The target was a THAP4-like heme-binding beta-barrel domain-containing protein from Lophotrochozoa, possibly one domain of it: MVASLSWLLGKWRSEDGFGHYPTLKDFKYIEELEFTHIGQPNIQFTFYAFNFETKKPMHREVGFIRMDPETKKVAFISAQNTGLVEVEEGELAAPQELHIQSHTVGRMTFGKEPGVKEIKRTFKMVGDELEQVISMATSATAMTEHLRIRYKKMP

The starting design was a 67-residue minibinder: MTPEERVRQLLRQLDAAIARGDPEAGKALIKQIYQVLKQNPISDELGSAVYDRYREVVRIAEARKAQ

Modelled complex:
Amino acid sequence: MVASLSWLLGKWRSEDGFGHYPTLKDFKYIEELEFTHIGQPNIQFTFYAFNFETKKPMHREVGFIRMDPETKKVAFISAQNTGLVEVEEGELAAPQELHIQSHTVGRMTFGKEPGVKEIKRTFKMVGDELEQVISMATSATAMTEHLRIRYKKMP
Amino acid sequence: MTPEERVRQLLRQLDAAIARGDPEAGKALIKQIYQVLKQNPISDELGSAVYDRYREVVRIAEARKAQ
């Protein structure tokens, strides 16, 4: 769909995520990202995380990426299995570096506290790897880095 | 000291733990760094530097399990 975002397309996997999960005990989690072109002016994505040994599901996120052909503004529209939905908007800061930040955030009324108020993401190629950085603001914290993870492309 | 200065101080200790091949000390230091990162804005450059060391600690820990 959007040629300038084609570097995202495919399946990506990481076994060494930095963040709250996994803890630094002998627990490993896997995160896989898939970005697909579906024959319309959209990229569809799915993000999956799970415990490596038990296969227990963890984070799930699904949605779409669109680009306004006139302004080159990018929209990232997602729903998470935590009950968060959100629209992020932004632009390419470089040919393989996308910066997006929440425009609209919705949360289910029975989600965990402190609830997410704002999200910011960067998707960037670092060598052959895709890097995602997620920052979050909550009722308890300002906008700070929450997750940084690099993925290798799957064959 | 600023949060960035605190992270840099912890990174020096982390580099020492990596140099002596001590992944348990490395894991503990990364936990301390991450607590600072979660509560304080820092530069992307510093965040990337922490991530590089994180990967090295994981590599050392996995290499020791394989022995």

The site spanned target strands and adjoining loops. On one side, target Phe18, His20, Tyr21, Pro22 and Leu24 offered packing surface, flanked by Asp16, Asp26 and Lys28. On the other ran the target strand from Thr144 to Lys152, carrying Arg148 and Arg150 near Glu129 and Glu131. The binder faced this surface with helices 2 and 3. All structures here were computed, and every statement about binding is a prediction from a modeled interface score, not a measurement.

The first candidate combined Gln39Asn, Asp44Trp and Lys65Asn. Binder Asp44, on helix 3, had formed a salt bridge and a backbone hydrogen bond with target Arg148, while Gln39 and Lys65 only grazed target Thr144 and Asp26. The set was predicted to weaken binding greatly, and no reliable pose emerged. Trading a salt bridge for a bulky ring was a plausible cause, though that change was not isolated.

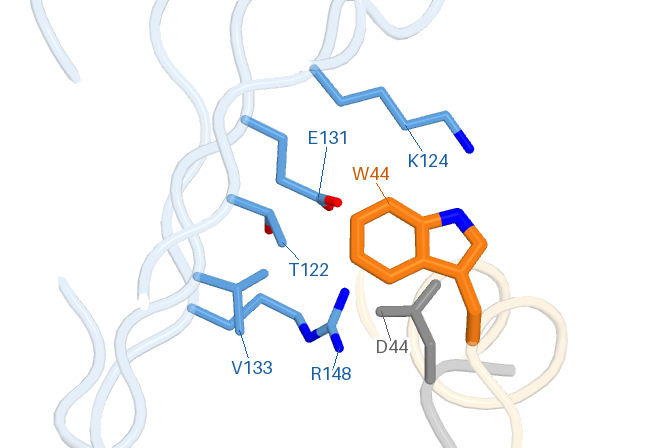
Asp44Trp, with the old side chain gray, the new one orange, and target residues including Lys124, Glu131 and Arg148 blue. Dashes in these pictures mark polar contacts in a single prediction; only those that persist from model to model count as bonds in the text.

Asp52Ser replaced a helix 3 carboxylate that had paired with target Arg150. This candidate was expected to be a much weaker binder than the start and could not be placed with confidence. Serine is short and neutral, so it probably left the arginine without an adequate partner.

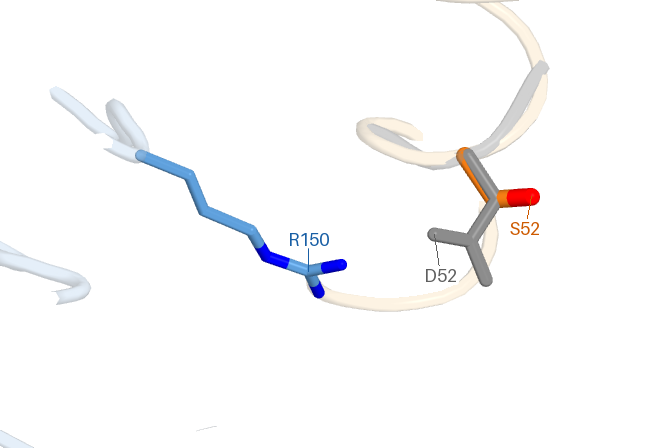
Asp52Ser, laid onto the earlier pose beside target Arg150.

Gln39Ser, Tyr51Ser and Arg55Lys came together. Binder Gln39 was peripheral, but Tyr51 had lain against target Phe18, Arg148, Ile149 and Arg150, hydrogen bonding to the Arg150 backbone, and binder Arg55 had made salt bridges with target Asp16 and Glu129. The candidate was far inferior by the score, with an uncertain pose. Losing the ring in the middle of helix 3 may have hurt, as may the lysine.

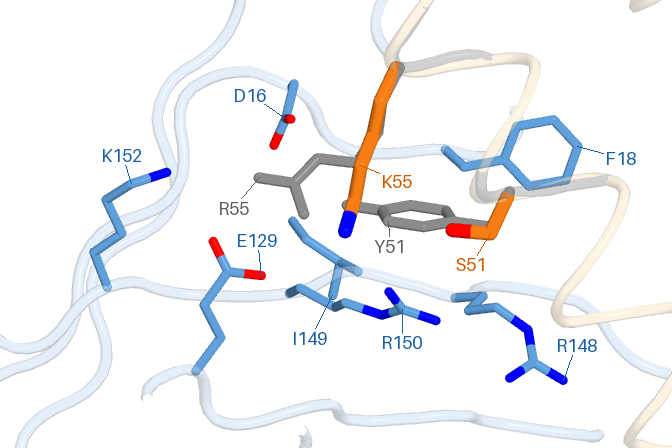
Tyr51Ser and Arg55Lys on the earlier pose, near target Asp16, Phe18, Glu129 and Arg150.

Another candidate carried Lys31Arg, Lys38Glu and Lys65Met. On helix 2, the backbone of Lys38 had hydrogen bonded to target Thr144; the other two lysines brushed target Leu24 and Asp26. It was predicted to bind far more weakly and gave no dependable pose. Glutamate can make the same backbone bond, so the old contacts did not explain the drop.

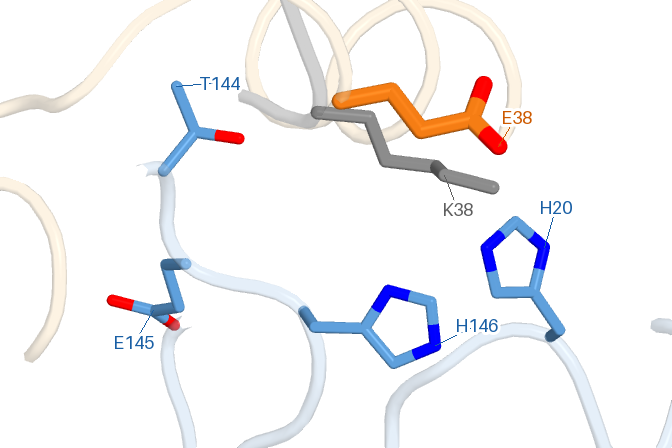
Lys38Glu on the earlier pose, with target His20, Thr144, Glu145 and His146.

Arg55Leu changed only the binder arginine that had paired with target Asp16 and Glu129 while sitting near the positive Arg150 and Lys152. Predicted binding weakened sharply, and the binder's placement became unclear. The salt bridges apparently outweighed any relief from nearby like charges.

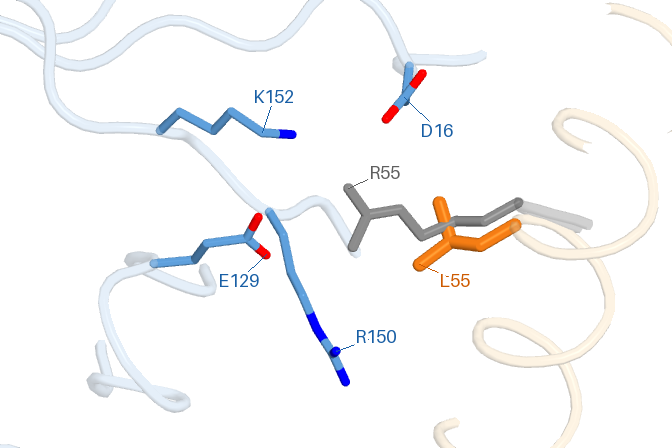
Arg55Leu among target Asp16, Glu129, Arg150 and Lys152.

Lys38Thr, Tyr51Asp and Glu62Gln altered the lysine bonded through its backbone to target Thr144, the tyrosine lying across target Phe18 and the Arg150 strand, and a glutamate just reaching target Lys28. The result was expected to be a much weaker binder and lacked a trustworthy pose. Aspartate probably could not replace the ring's packing, although the other changes may have contributed.

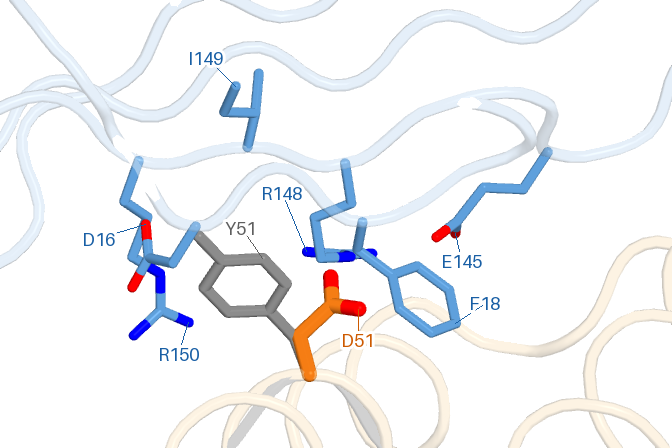
Tyr51Asp on the earlier pose, facing target Asp16, Phe18 and Arg148 through Arg150.

Lys31Arg, Leu37Arg and Asp52Asn followed. Binder Lys31 had skimmed target Leu24, Leu37 had skimmed target Thr144 and Glu145, and Asp52 had paired with target Arg150. This candidate was inferior to the start by the score. Arg31 rested on target Leu24 and Arg37 gained a salt bridge to target Glu145, but Asn52 held target Arg150 by only a hydrogen bond. Binder Lys27 and Lys38 also lost their links to target Leu24 and Thr144, and the gains seemingly failed to cover these losses.

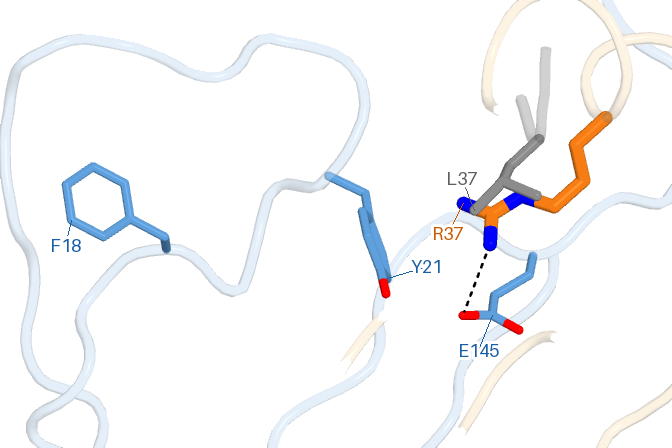
Leu37Arg with target Phe18, Tyr21 and Glu145.

Tyr54Leu replaced a helix 3 ring that had hydrogen bonded to the backbone of target Asp16 and Gly17 and leaned on those residues, Phe18 and Leu24. Predicted binding was essentially unchanged, and the start remained the current lead. Leucine nestled against target Phe18, Tyr21 and Leu24, suggesting that nonpolar packing could stand in for the tyrosine's hydrogen bonds.

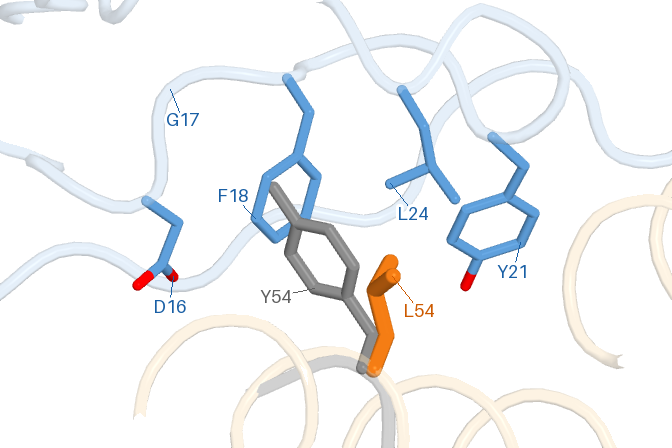
Tyr54Leu with target Asp16, Gly17, Phe18, Tyr21 and Leu24.

Lys31Ile, Asp44Val and Arg55Gln replaced a light contact with target Leu24 and the binder's charged partners for target Arg148, Asp16 and Glu129. Together they were predicted to weaken binding severely, leaving no convincing pose. Removing salt bridges at separate points along helix 3 was the likely cost, but their shares could not be separated.

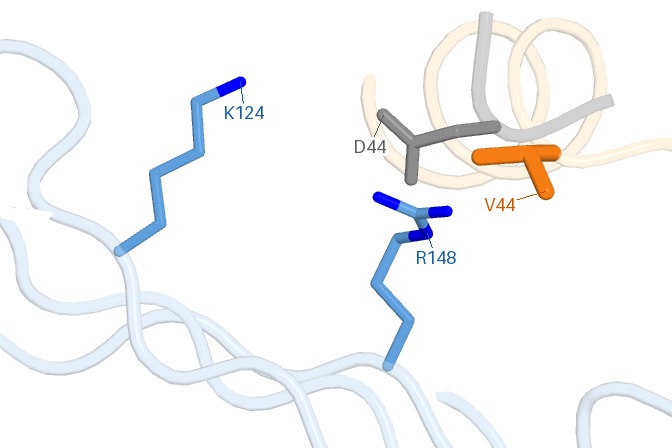
Asp44Val on the earlier pose, near target Lys124 and Arg148.

Ile30Glu put a charge on helix 2 where isoleucine had touched target Phe18 and Leu24. The candidate was predicted to bind more weakly. Glutamate kept only the Leu24 contact, and binder Lys27 lost its hydrogen bond to that residue's backbone. A carboxylate presumably suited this nonpolar patch poorly.

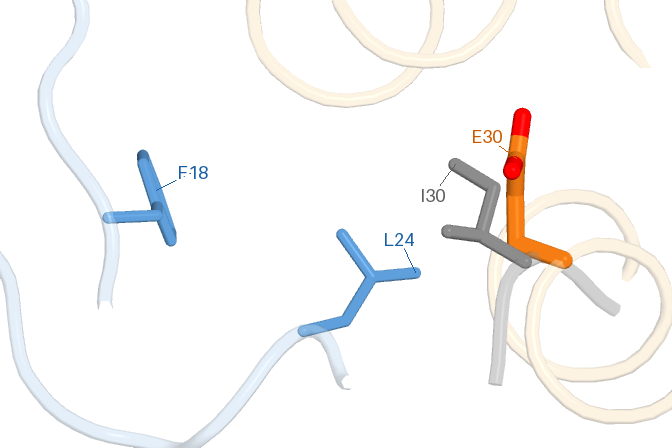
Ile30Glu beside target Phe18 and Leu24.

Tyr54Arg exchanged the tyrosine that had contacted target Asp16, Gly17, Phe18 and Leu24. It was predicted to strengthen binding and became the current lead. Arginine kept a hydrogen bond to the Asp16 backbone and still lay against Phe18, consistent with its polar tip and long aliphatic stem. The pose shifted: binder Lys27 left target Leu24, Leu37 met target His20, and Lys38 reached target Pro22 and the Leu24 backbone. The gain may have owed as much to this reseating of helix 2 as to the arginine's own contacts.

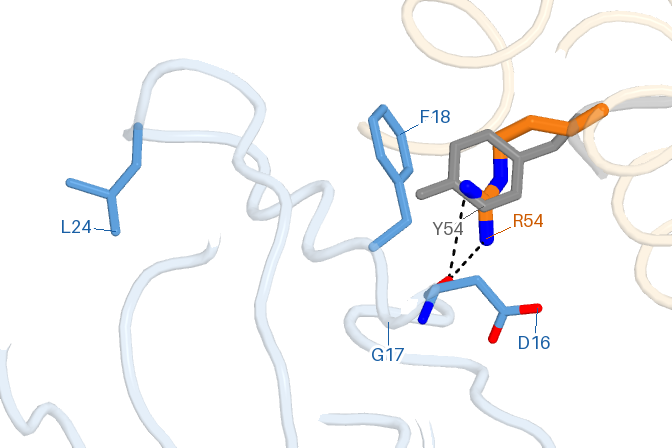
Tyr54Arg with target Asp16, Gly17, Phe18 and Leu24.

On that background came Ser48Leu, Tyr51Trp and Arg54His. Binder Ser48 had hydrogen bonded to target Arg150, Tyr51 had linked target Asp16 with the Arg150 strand, and Arg54 had contacted target Asp16 and Phe18. The candidate was far inferior to the current lead by the score, and its pose was unresolved. Larger side chains at 48 and 51 may have crowded the strand, though no single change could be blamed.

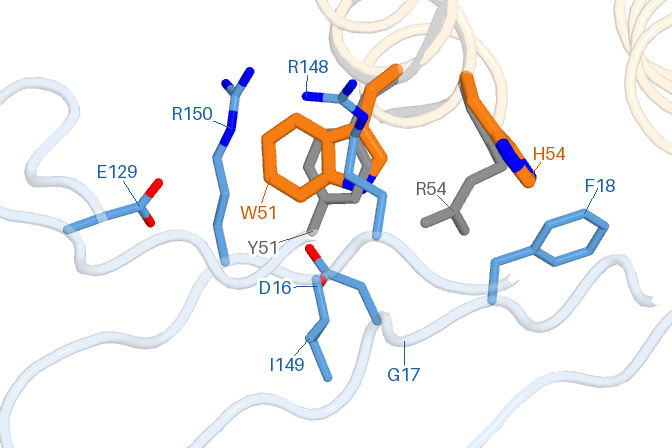
Tyr51Trp and Arg54His on the earlier pose, with target Asp16, Phe18 and Arg148 through Arg150.

Arg55Lys, now alone, kept the positive charge that had paired with target Asp16 and Glu129. It was expected to give a weaker binder. Lysine bridged only to Asp16, and binder Tyr51 lost its hydrogen bond to that residue. Arginine's longer reach and broad guanidinium group were probably needed to engage both acids.

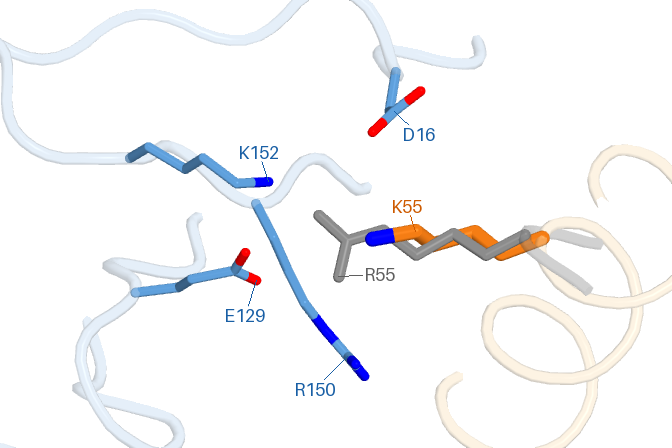
Arg55Lys among target Asp16, Glu129, Arg150 and Lys152.

Ser48Lys replaced the small helix 3 residue hydrogen bonded to target Arg150. Binding was predicted to be much weaker. Lysine put a positive charge beside that arginine and the binder moved, losing helix 2 contacts with target Phe18, His20 and Pro22 while gaining others, including a salt bridge to target Lys28. Repulsion and added bulk likely drove the shift.

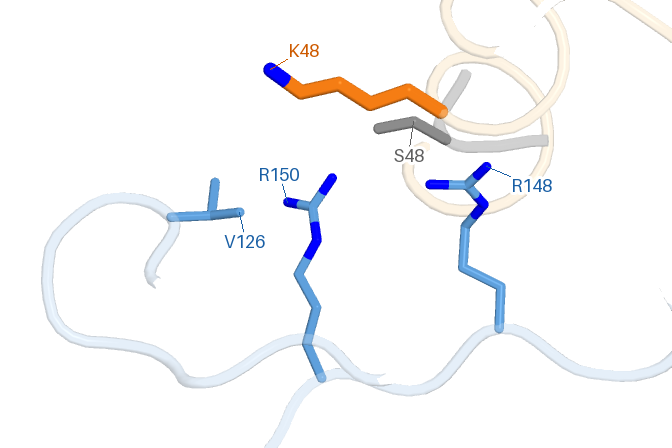
Ser48Lys near target Val126, Arg148 and Arg150.

Lys38Trp, Gln39Arg and Val58Phe were tried together. In the current lead, Lys38 had lain along target His20, Tyr21 and Pro22, with hydrogen bonds to Leu24 and Thr144 and a salt bridge to Asp26. Binder Gln39 had grazed target Pro22 and Thr144, and Val58 had no consistent partner. This candidate was predicted to bind more tightly, and all three changes were carried forward. Trp38 gave up the links to target Leu24 and Asp26, kept the rest and added His146. Phe58 reached target Phe18, while Arg39 stayed marginal. Binder Lys31 and Glu62 gained salt bridges to target Asp26 and Lys28, respectively. Added aromatic packing was a reasonable explanation, but none of the changes was tested alone.

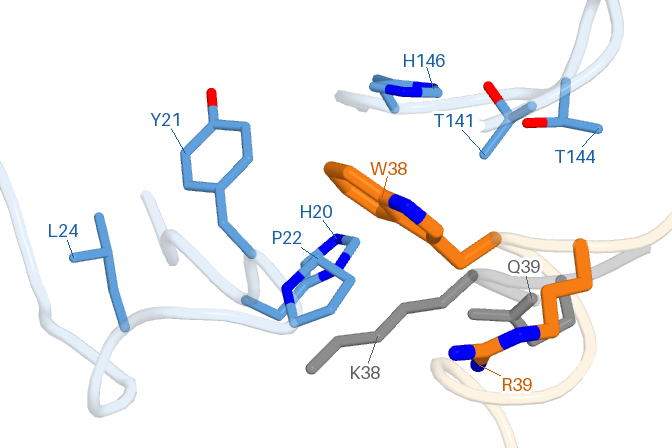
Lys38Trp and Gln39Arg with target His20, Tyr21, Pro22, Thr144 and His146.

Pro41Val, Tyr51Thr and Arg55Asp changed a loop proline resting on target Thr144, the tyrosine on the target's Arg150 strand, and the arginine paired with target Asp16 and Glu129. The combination was predicted to weaken binding greatly relative to the current lead, and no pose was credible. An acid facing two acids and the loss of the ring were both plausible contributors.

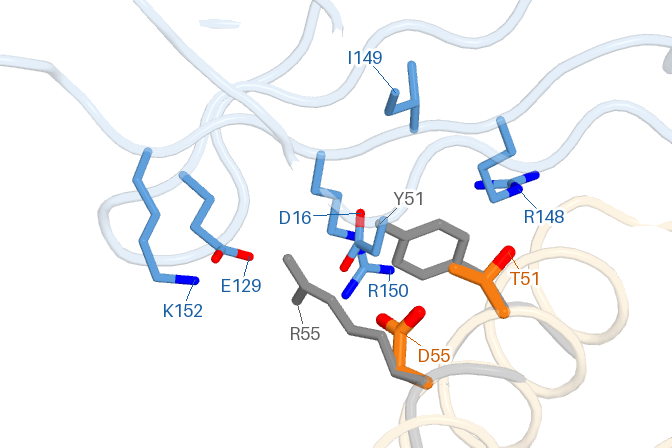
Arg55Asp and Tyr51Thr on the earlier pose, near target Asp16, Glu129 and Arg148 through Arg150.

Ser48Asp placed an acid where serine had hydrogen bonded to target Arg150. By the score, it was inferior to the current lead. Aspartate formed salt bridges with target Arg148 and Arg150 but sat near target Glu131, and binder Asp44 lost a salt bridge to target Lys124. In this mixed patch, repulsion and the cost of shedding water may have outweighed the new pairs.

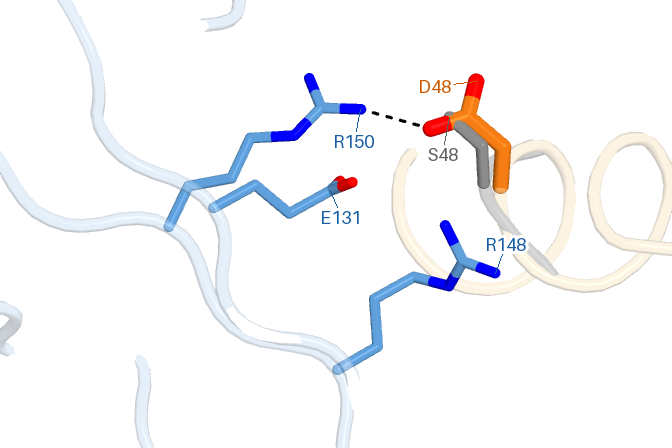
Ser48Asp with target Glu131, Arg148 and Arg150.

The best design overall carried Lys38Trp, Gln39Arg, Tyr54Arg and Val58Phe, and was predicted to bind far more tightly than the start, with a confidently modeled interface: MTPEERVRQLLRQLDAAIARGDPEAGKALIKQIYQVLWRNPISDELGSAVYDRRREVFRIAEARKAQ

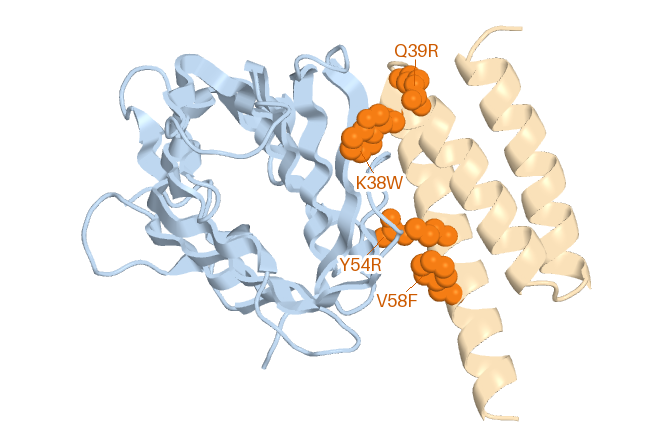
The final complex, with the target pale blue, the binder pale orange and the side chains that differ from the start as orange spheres.

The predictions favored a binder whose helix 3 matched the target's charges position by position. Single changes supported Asp52 opposite target Arg150, Arg55 between target Asp16 and Glu129, and a small, neutral serine at 48. Asp44 against target Arg148 and Tyr51 along the same strand also appeared important, although they were changed only in combinations. At binder position 54, beside target Asp16 and Phe18, arginine was preferred to tyrosine or leucine. The favored set of later changes put aromatic rings at 38, against the target's His20 loop and His146, and at 58, against target Phe18. The predictions argued against either charge at binder position 48, an acid at 30, serine at 52, and leucine or even lysine at 55. New salt bridges did not by themselves ensure tighter predicted binding when existing contacts were lost.